Substitutions in a minibinder against a Leptolyngbya DUF5678 domain

The binder covers a largely hydrophobic surface of a DUF5678 domain-containing protein from an unclassified Leptolyngbya, made up of a strand edge, flanking helices and an N-terminal loop. The 88-residue starting design meets it with helix 1, strands 4 and 5 and nearby loops.

Target sequence: MSVSQERLNYPSAEVLAYMEQQAEEFEKMRSQLVKTHLGQYVWFESGQVLDADKDFEALAIRVCQEDENRPLFIKKVLLQDPHLIVRTPFR

Starting design: PVRLVAYMRDLGDPGAPALRATATVPRSEVPRAKARLMKILEAAARGESREPVEAAPALPAPFPGRMVVLVETEGRRYLFVFRSRPVQ

Structure prediction before any mutation:
Amino acid sequence: MSVSQERLNYPSAEVLAYMEQQAEEFEKMRSQLVKTHLGQYVWFESGQVLDADKDFEALAIRVCQEDENRPLFIKKVLLQDPHLIVRTPFR
Amino acid sequence: PVRLVAYMRDLGDPGAPALRATATVPRSEVPRAKARLMKILEAAARGESREPVEAAPALPAPFPGRMVVLVETEGRRYLFVFRSRPVQ
């Protein structure tokens, strides 16, 4: 007996691989993206910017109007990504 | 009106629990509510939110029609999953 592997192991390997693939493709294009989208959040997929906005909430509203049954990837375009700060979020 | 539930996992912090937040809004406001819930959950993951959020034991498995959004910002990777249903 077991609970579904998808529920126990979400995010699935497919979702993680999608995210890693988009991040790699974004990195290959960063120098181009900063020329046109510096400081913007982009809805990015496979080398294409599907939509962009400086305001994350505005972009998210538009992206969330899509009824997609697949992962959607959003990333801010910067000259380099900020330093990761790991914290325990609960008090 | 629609009852919207958002789940979030901070993939960059493996020790953090998944978080959950809810809203009930008119159908026309659903996209705005999803965006707001993403901001609330992200802030909670950083210890910055004053909005109510809940720890969740696991993200639900995606079902047909569910929206999954991956956000990479500030050196963190967030996975959001949304569920919604009409409210009578």

Every structure and change in binding here is a computational prediction, unconfirmed by measurement. Each round modifies the incumbent, the best design so far. Substitutions are always in the binder, and target residues are labelled as such.

Round 1. Gly75Leu replaces a loop glycine that grazes target Pro82 and Leu84. The substitution is predicted to reduce affinity. Leucine only brushes target Pro82, so it may cost the loop flexibility without adding useful packing.

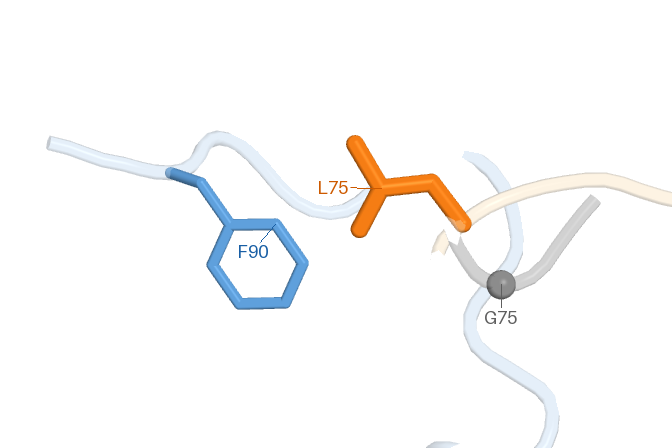
Gly75Leu near target Phe90, with the old binder laid onto the new pose; close-ups show old side chains in gray, new ones in orange and target residues in blue. The close-ups each come from a single predicted structure, whose polar contacts are dashed; the text counts only contacts that most of the models share.

Round 2. Arg32Lys and Lys39Tyr change helix 1 residues that rest on target Ile61 and form a salt bridge with target Glu57, respectively. Val68Phe alters a strand 4 residue against target Pro71, and Arg77Phe a strand 5 residue against target Met19. This binder is predicted to bind far more weakly than the incumbent. No reliable pose emerges; the new aromatic rings may crowd the interface, but their effects cannot be separated.

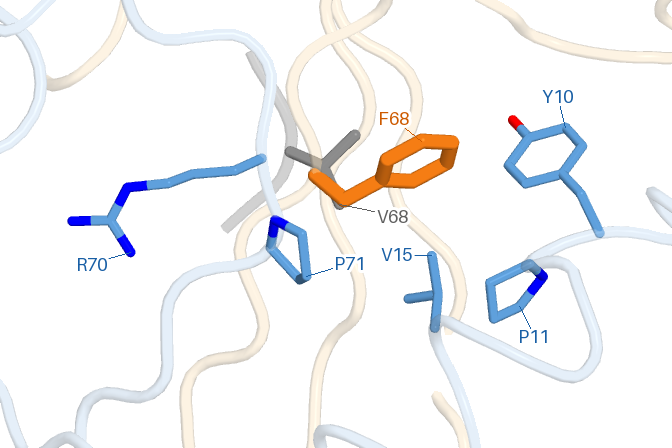
Val68Phe with target Tyr10, Val15 and Pro71.

Round 3. Pro64Arg and Met67Gln alter loop residues, the first skimming target Asn69 and the second touching target Val63, Cys64 and Leu72. On strand 4, Val69Pro replaces a contact with target Ile74, and Glu72Phe removes the salt bridge to target Lys75. The variant performs far worse than the incumbent in prediction. Its placement is uncertain. Proline distorting the strand and loss of the charge pair are both plausible causes.

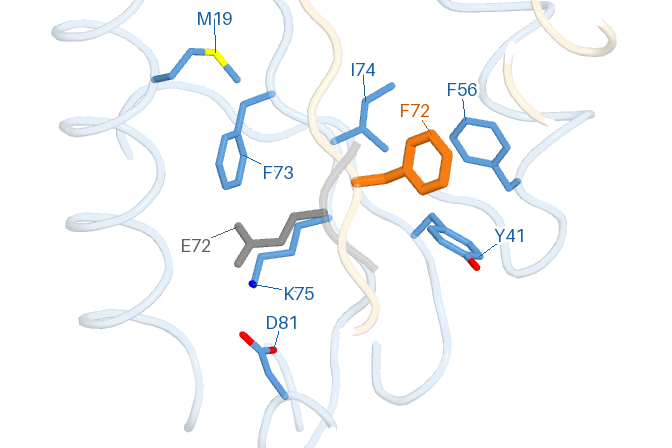
Glu72Phe with target Phe73, Lys75 and Asp81.

Round 4. Lys34Ala and Pro62Ala trim residues touching target Cys64 and Tyr10, respectively, while Val71Glu puts a charge where valine meets target Phe56. Leu70Pro replaces a residue that nestles against target Val15, Tyr18, Met19 and Phe73 and makes backbone hydrogen bonds with target Leu72 and Ile74. This binder is a far weaker predicted hit, with no dependable pose. Proline has no amide hydrogen to donate, so disrupted strand pairing is one likely contributor.

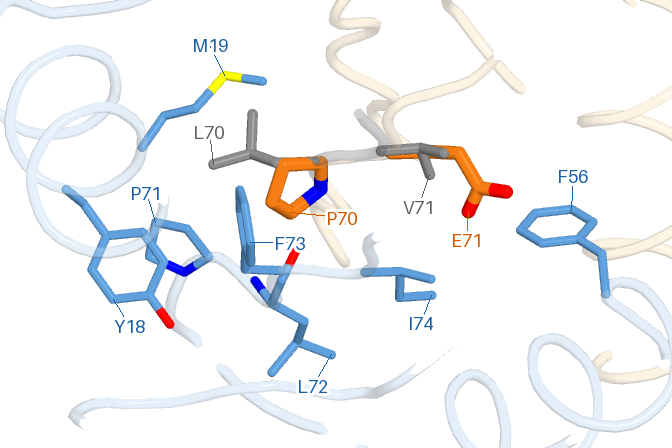
Leu70Pro and Val71Glu laid onto the earlier pose, with target Tyr18, Phe56, Leu72 and Ile74.

Round 5. Thr24Glu lies on strand 2, with no lasting target contact. Pro62Ala, Gly65Ser and Met67Phe change loop residues that respectively touch target Tyr10, graze target Asn69 and lie on target Val63, Cys64 and Leu72. The combination is computed to lower affinity. Phe67 keeps target Cys64 and Leu72, but Glu24, Ala62 and Ser65 make no steady contact, and binder Lys39 stops packing on target Glu57. Thinner packing may explain the decline.

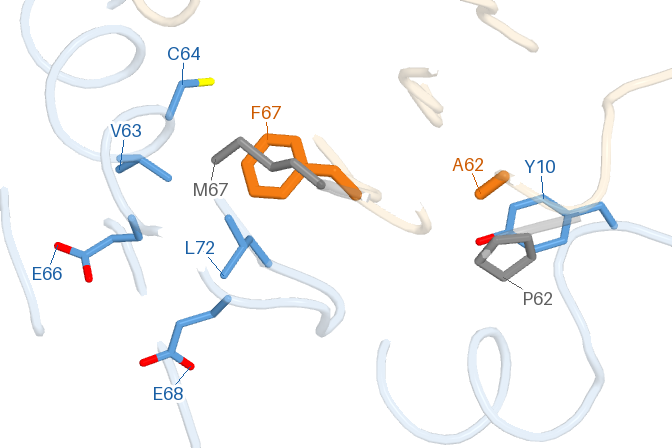
Met67Phe and Pro62Ala with target Tyr10, Cys64 and Leu72.

Round 6. Arg32Tyr, Lys34Ile and Met38Gly change helix 1 where it meets target Ile61 and Cys64 and skims target Phe56 and Ala60. Leu70Glu replaces the leucine against target Tyr18, Met19 and Phe73. Predicted binding is far weaker than the incumbent's, and no trustworthy pose is found. A carboxylate in that hydrophobic patch is probably costly, and glycine may also loosen the helix.

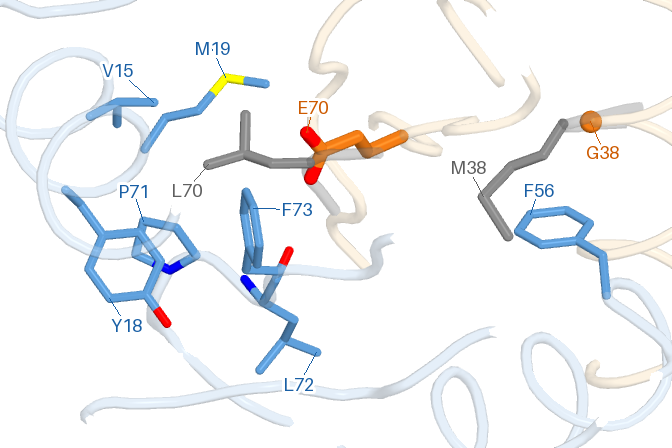
Leu70Glu and Met38Gly laid onto the earlier pose, with target Tyr18, Met19, Phe56 and Phe73.

Round 7. Val69Ile lengthens the strand 4 side chain that touches target Ile74. The variant is predicted to perform better and becomes the incumbent. Isoleucine reaches target Leu72 as well as Ile74, although binder Met67 loses target Val63. The extra carbon probably fills nonpolar space while keeping the β-branching that suits a strand.

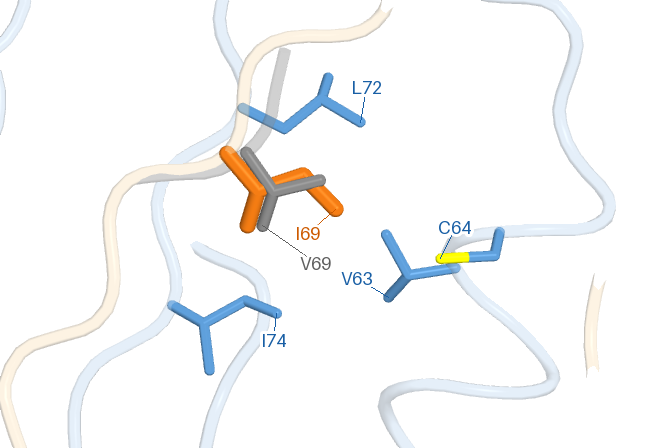
Val69Ile with target Leu72 and Ile74.

Round 8. Lys34Leu replaces a contact with target Cys64, and Gly75Trp the glycine near target Pro82 and Leu84. On strand 5, Leu79Trp and Val81Ile enlarge residues resting on target Tyr10, with binder Leu79 also on target Pro11. This is a far weaker predicted hit. The binder adopts a different pose, with Leu34 and Ile81 on target Phe56, Trp79 on target Ile74 and Trp75 making no steady contact. The added bulk may not fit the original arrangement.

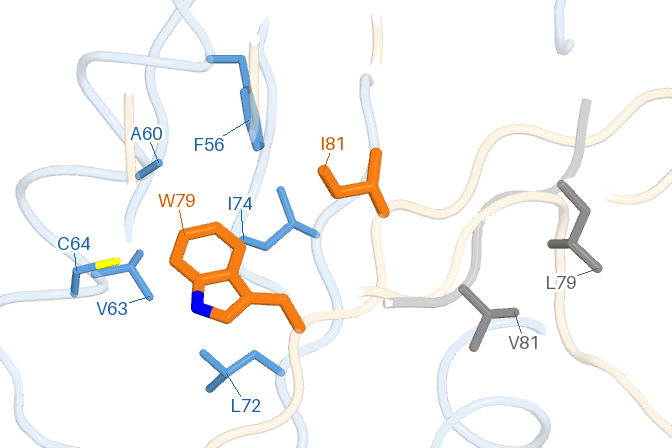
Leu79Trp and Val81Ile with target Phe56 and Ile74, the old binder laid onto the new pose.

Round 9. Glu42Met replaces a helix 1 acid that grazes target Phe56. In the loops, Ser49Gly changes a residue with no steady contact, Ala58Lys one on target Leu8 and Met67Pro one on target Cys64. The set is predicted to enhance affinity, and all four join Ile69 in the incumbent. Binder Met42 and Lys39 now pack on target Phe56, and Pro67 on target Glu68 and Leu72. Gly49 stays clear and Lys58 only brushes target Leu8, while binder Val68 and Ile69 lose packing on target Pro71 and Ile74, respectively. Nonpolar cover for the phenyl ring and a stiffer loop could both help, but neither is tested alone.

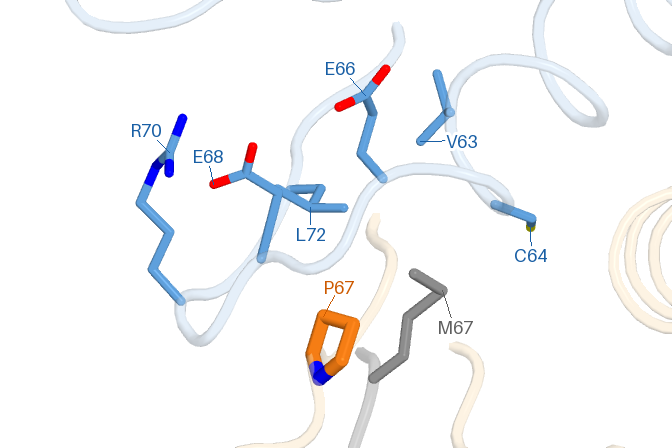
Met67Pro with target Cys64, Glu68 and Leu72.

Round 10. Ala35His enlarges a helix 1 residue against target Ala60 and Ile61, and Lys39Ala removes the salt bridge to target Glu57. Met42Phe and Lys58Phe place rings at positions on target Phe56 and near target Leu8. This binder is expected to bind far more weakly. His35 meets target Phe56, Glu57 and Ala60 and Phe42 keeps target Phe56, but Ala39 and Phe58 make no steady contact. Binder Pro31 loses target Cys64, and binder Glu72 its backbone hydrogen bond to target Lys76, suggesting that added bulk shifts the fit.

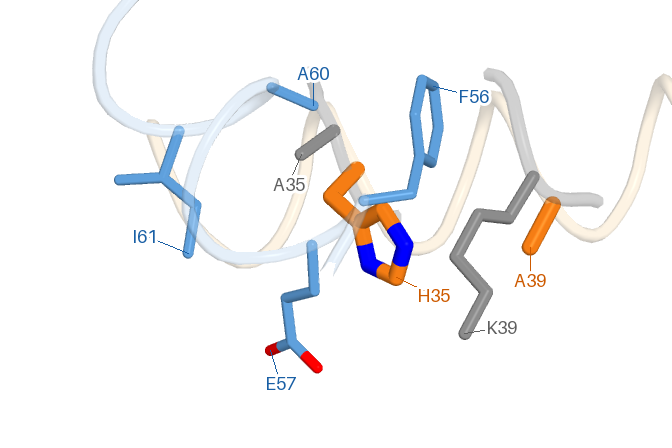
Ala35His and Lys39Ala with target Phe56, Glu57, Ala60 and Ile61.

Round 11. Pro31Trp changes a helix 1 residue lying on target Cys64 and Gln65. Predicted performance is on par with the incumbent, which stays. Tryptophan touches the same partners, and new packing of binder Ala35 on target Glu57 and binder Leu70 on target Pro71 brings no clear benefit. The site seems to have room for bulk without rewarding it.

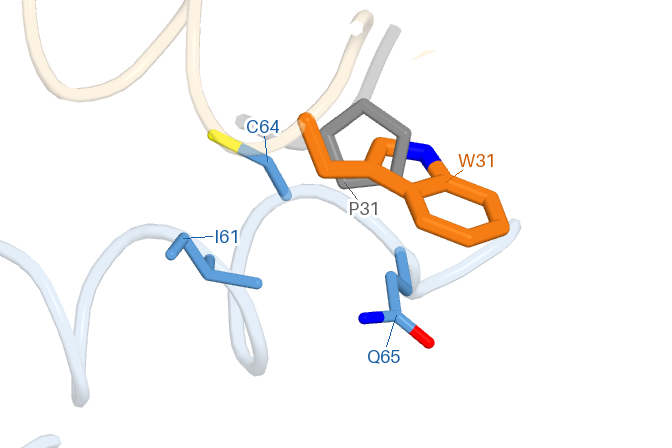
Pro31Trp with target Cys64 and Gln65.

Round 12. Ala35Gly removes the methyl group against target Ala60 and Ile61. The result is a comparable predicted hit and is not kept. Glycine only skims the target helix and binder Lys39 loses target Phe56, but binder Met38 settles on target Ala60, perhaps compensating.

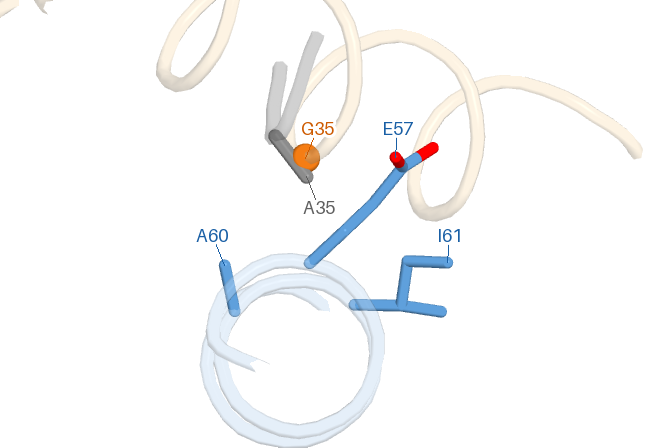
Ala35Gly with target Glu57, Ala60 and Ile61.

Round 13. Leu70Ile reshapes the strand 4 side chain against target Tyr18, Met19 and Phe73. It is computed to be affinity-neutral, and leucine stays. Isoleucine preserves that packing and the backbone hydrogen bonds, though binder Leu11 loses target Leu16. Either branched hydrocarbon appears to suit the patch.

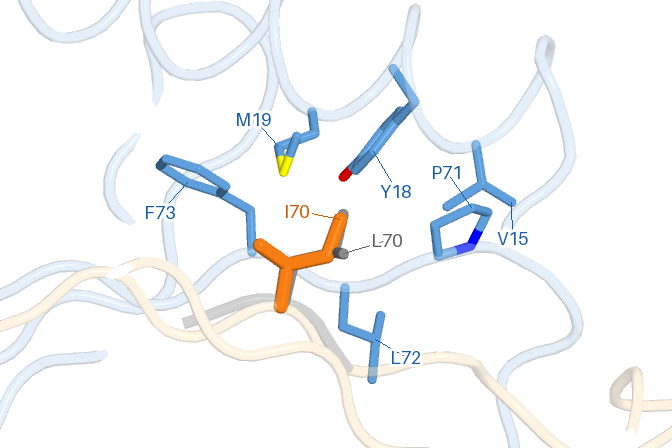
Leu70Ile with target Tyr18, Met19 and Phe73.

Round 14. Lys39Ser shortens the residue that packs on target Phe56 and pairs with target Glu57. This binder is predicted to bind about as strongly as the incumbent, which is retained. Serine hydrogen-bonds to target Glu57 and binder Arg36 takes over the salt bridge, probably offsetting the lost lysine.

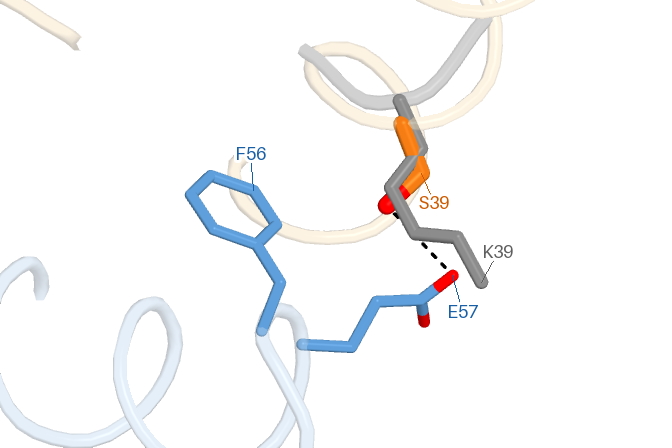
Lys39Ser with target Phe56 and Glu57.

Round 15. Arg46Gln changes a helix 1 residue with no steady contact. Leu59Trp and Arg66Lys alter loop residues on target Tyr10 and near target Glu68, and Ile69Thr makes polar a side chain now only skimming target Cys64, Leu72 and Ile74. The variant's predicted performance is far worse. Trp59 touches target Asn9 instead of Tyr10, Thr69 makes only slight contact, and Gln46 and Lys66 make none that lasts. Binder Leu11, Lys39 and Pro67 also lose nonpolar contacts, which may outweigh a new salt bridge from binder Lys34 to target Glu68.

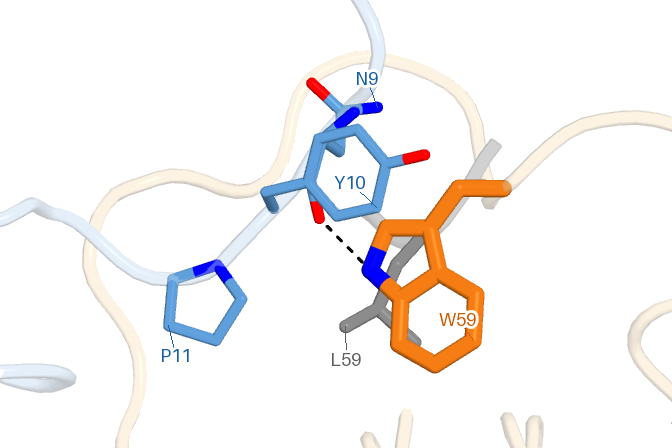
Leu59Trp with target Asn9, Tyr10 and Pro11.

Round 16. Arg36Ile replaces a helix 1 residue that grazes target Glu57. The modelled hit is comparable to the incumbent and is not adopted. Isoleucine is equally peripheral, and the arginine is probably dispensable while binder Lys39 supplies the salt bridge.

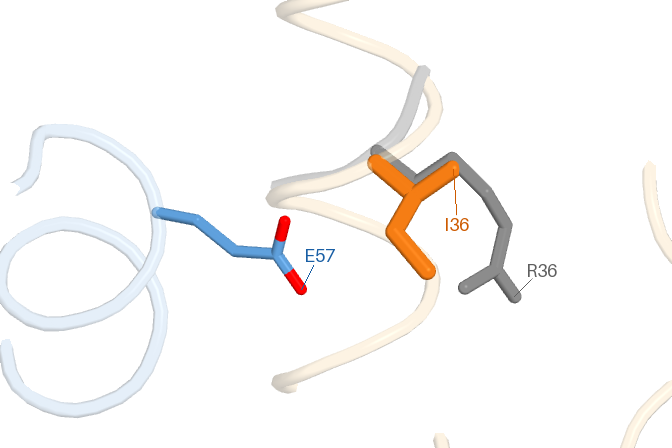
Arg36Ile with target Glu57.

Round 17. Arg32Met and Lys58Leu remove charges on target Ile61 and near target Leu8. Val68Pro and Val81Ser replace strand residues touching target Tyr10, with binder Val68 also backbone-bonded to target Leu72. The set is predicted to reduce affinity. Met32 keeps target Ile61, Leu58 packs on target Leu8, and Pro68 retains the hydrogen bond while moving to target Val15 and Pro71. Ser81 makes no steady contact, so uncovering target Tyr10 is a plausible cause.

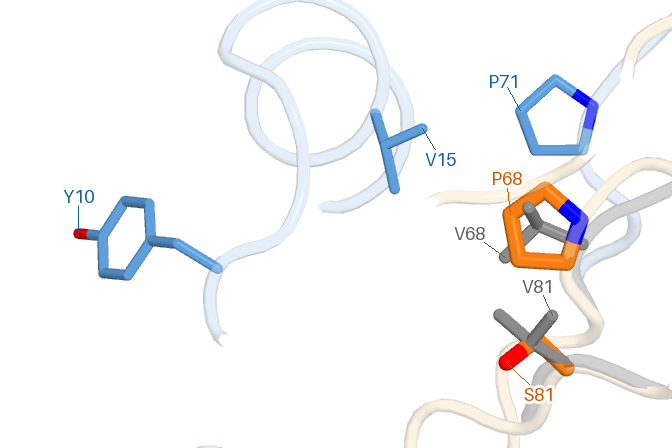
Val68Pro and Val81Ser with target Tyr10, Val15 and Pro71.

The best design comes from round 9 and carries Glu42Met, Ser49Gly, Ala58Lys, Met67Pro and Val69Ile. It is predicted to bind far better than the start, with a confidently modelled interface.

Final design: PVRLVAYMRDLGDPGAPALRATATVPRSEVPRAKARLMKILMAAARGEGREPVEAAPKLPAPFPGRPVILVETEGRRYLFVFRSRPVQ

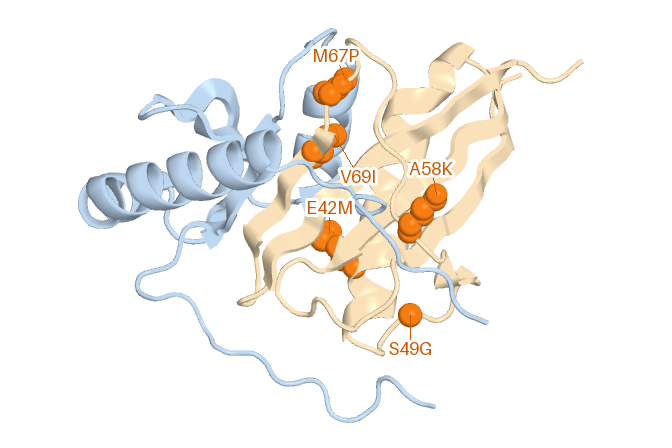
The final complex, with the target in pale blue, the binder in pale orange and side chains that differ from the start as orange spheres.

The predictions favor a binder whose strand 4 pairs with the target strand, through backbone hydrogen bonds from binder positions 68, 70 and 72 to target Leu72, Ile74 and Lys76. Binder position 70 suits leucine or isoleucine against target Tyr18, Met19 and Phe73, and position 69 favors isoleucine over valine. The best model covers target Phe56 with binder Met38, Met42 and Val71, target Tyr10 with binder Leu59, Pro62, Val68, Leu79 and Val81, and target Leu72 with binder Pro67.

Around this nonpolar core, binder Glu72 pairs with target Lys75, binder Arg77 with target Glu20, and binder Lys39 with target Glu57, where serine backed by binder Arg36 does about as well. Binder positions 31 and 36 appear tolerant, while small residues suit position 35. The predictions disfavor replacing binder Gly75 with a bulky residue. With less certainty, because these substitutions come in groups, they also disfavor proline or charge in the middle of strand 4, several large rings added at once, and loss of packing on target Tyr10.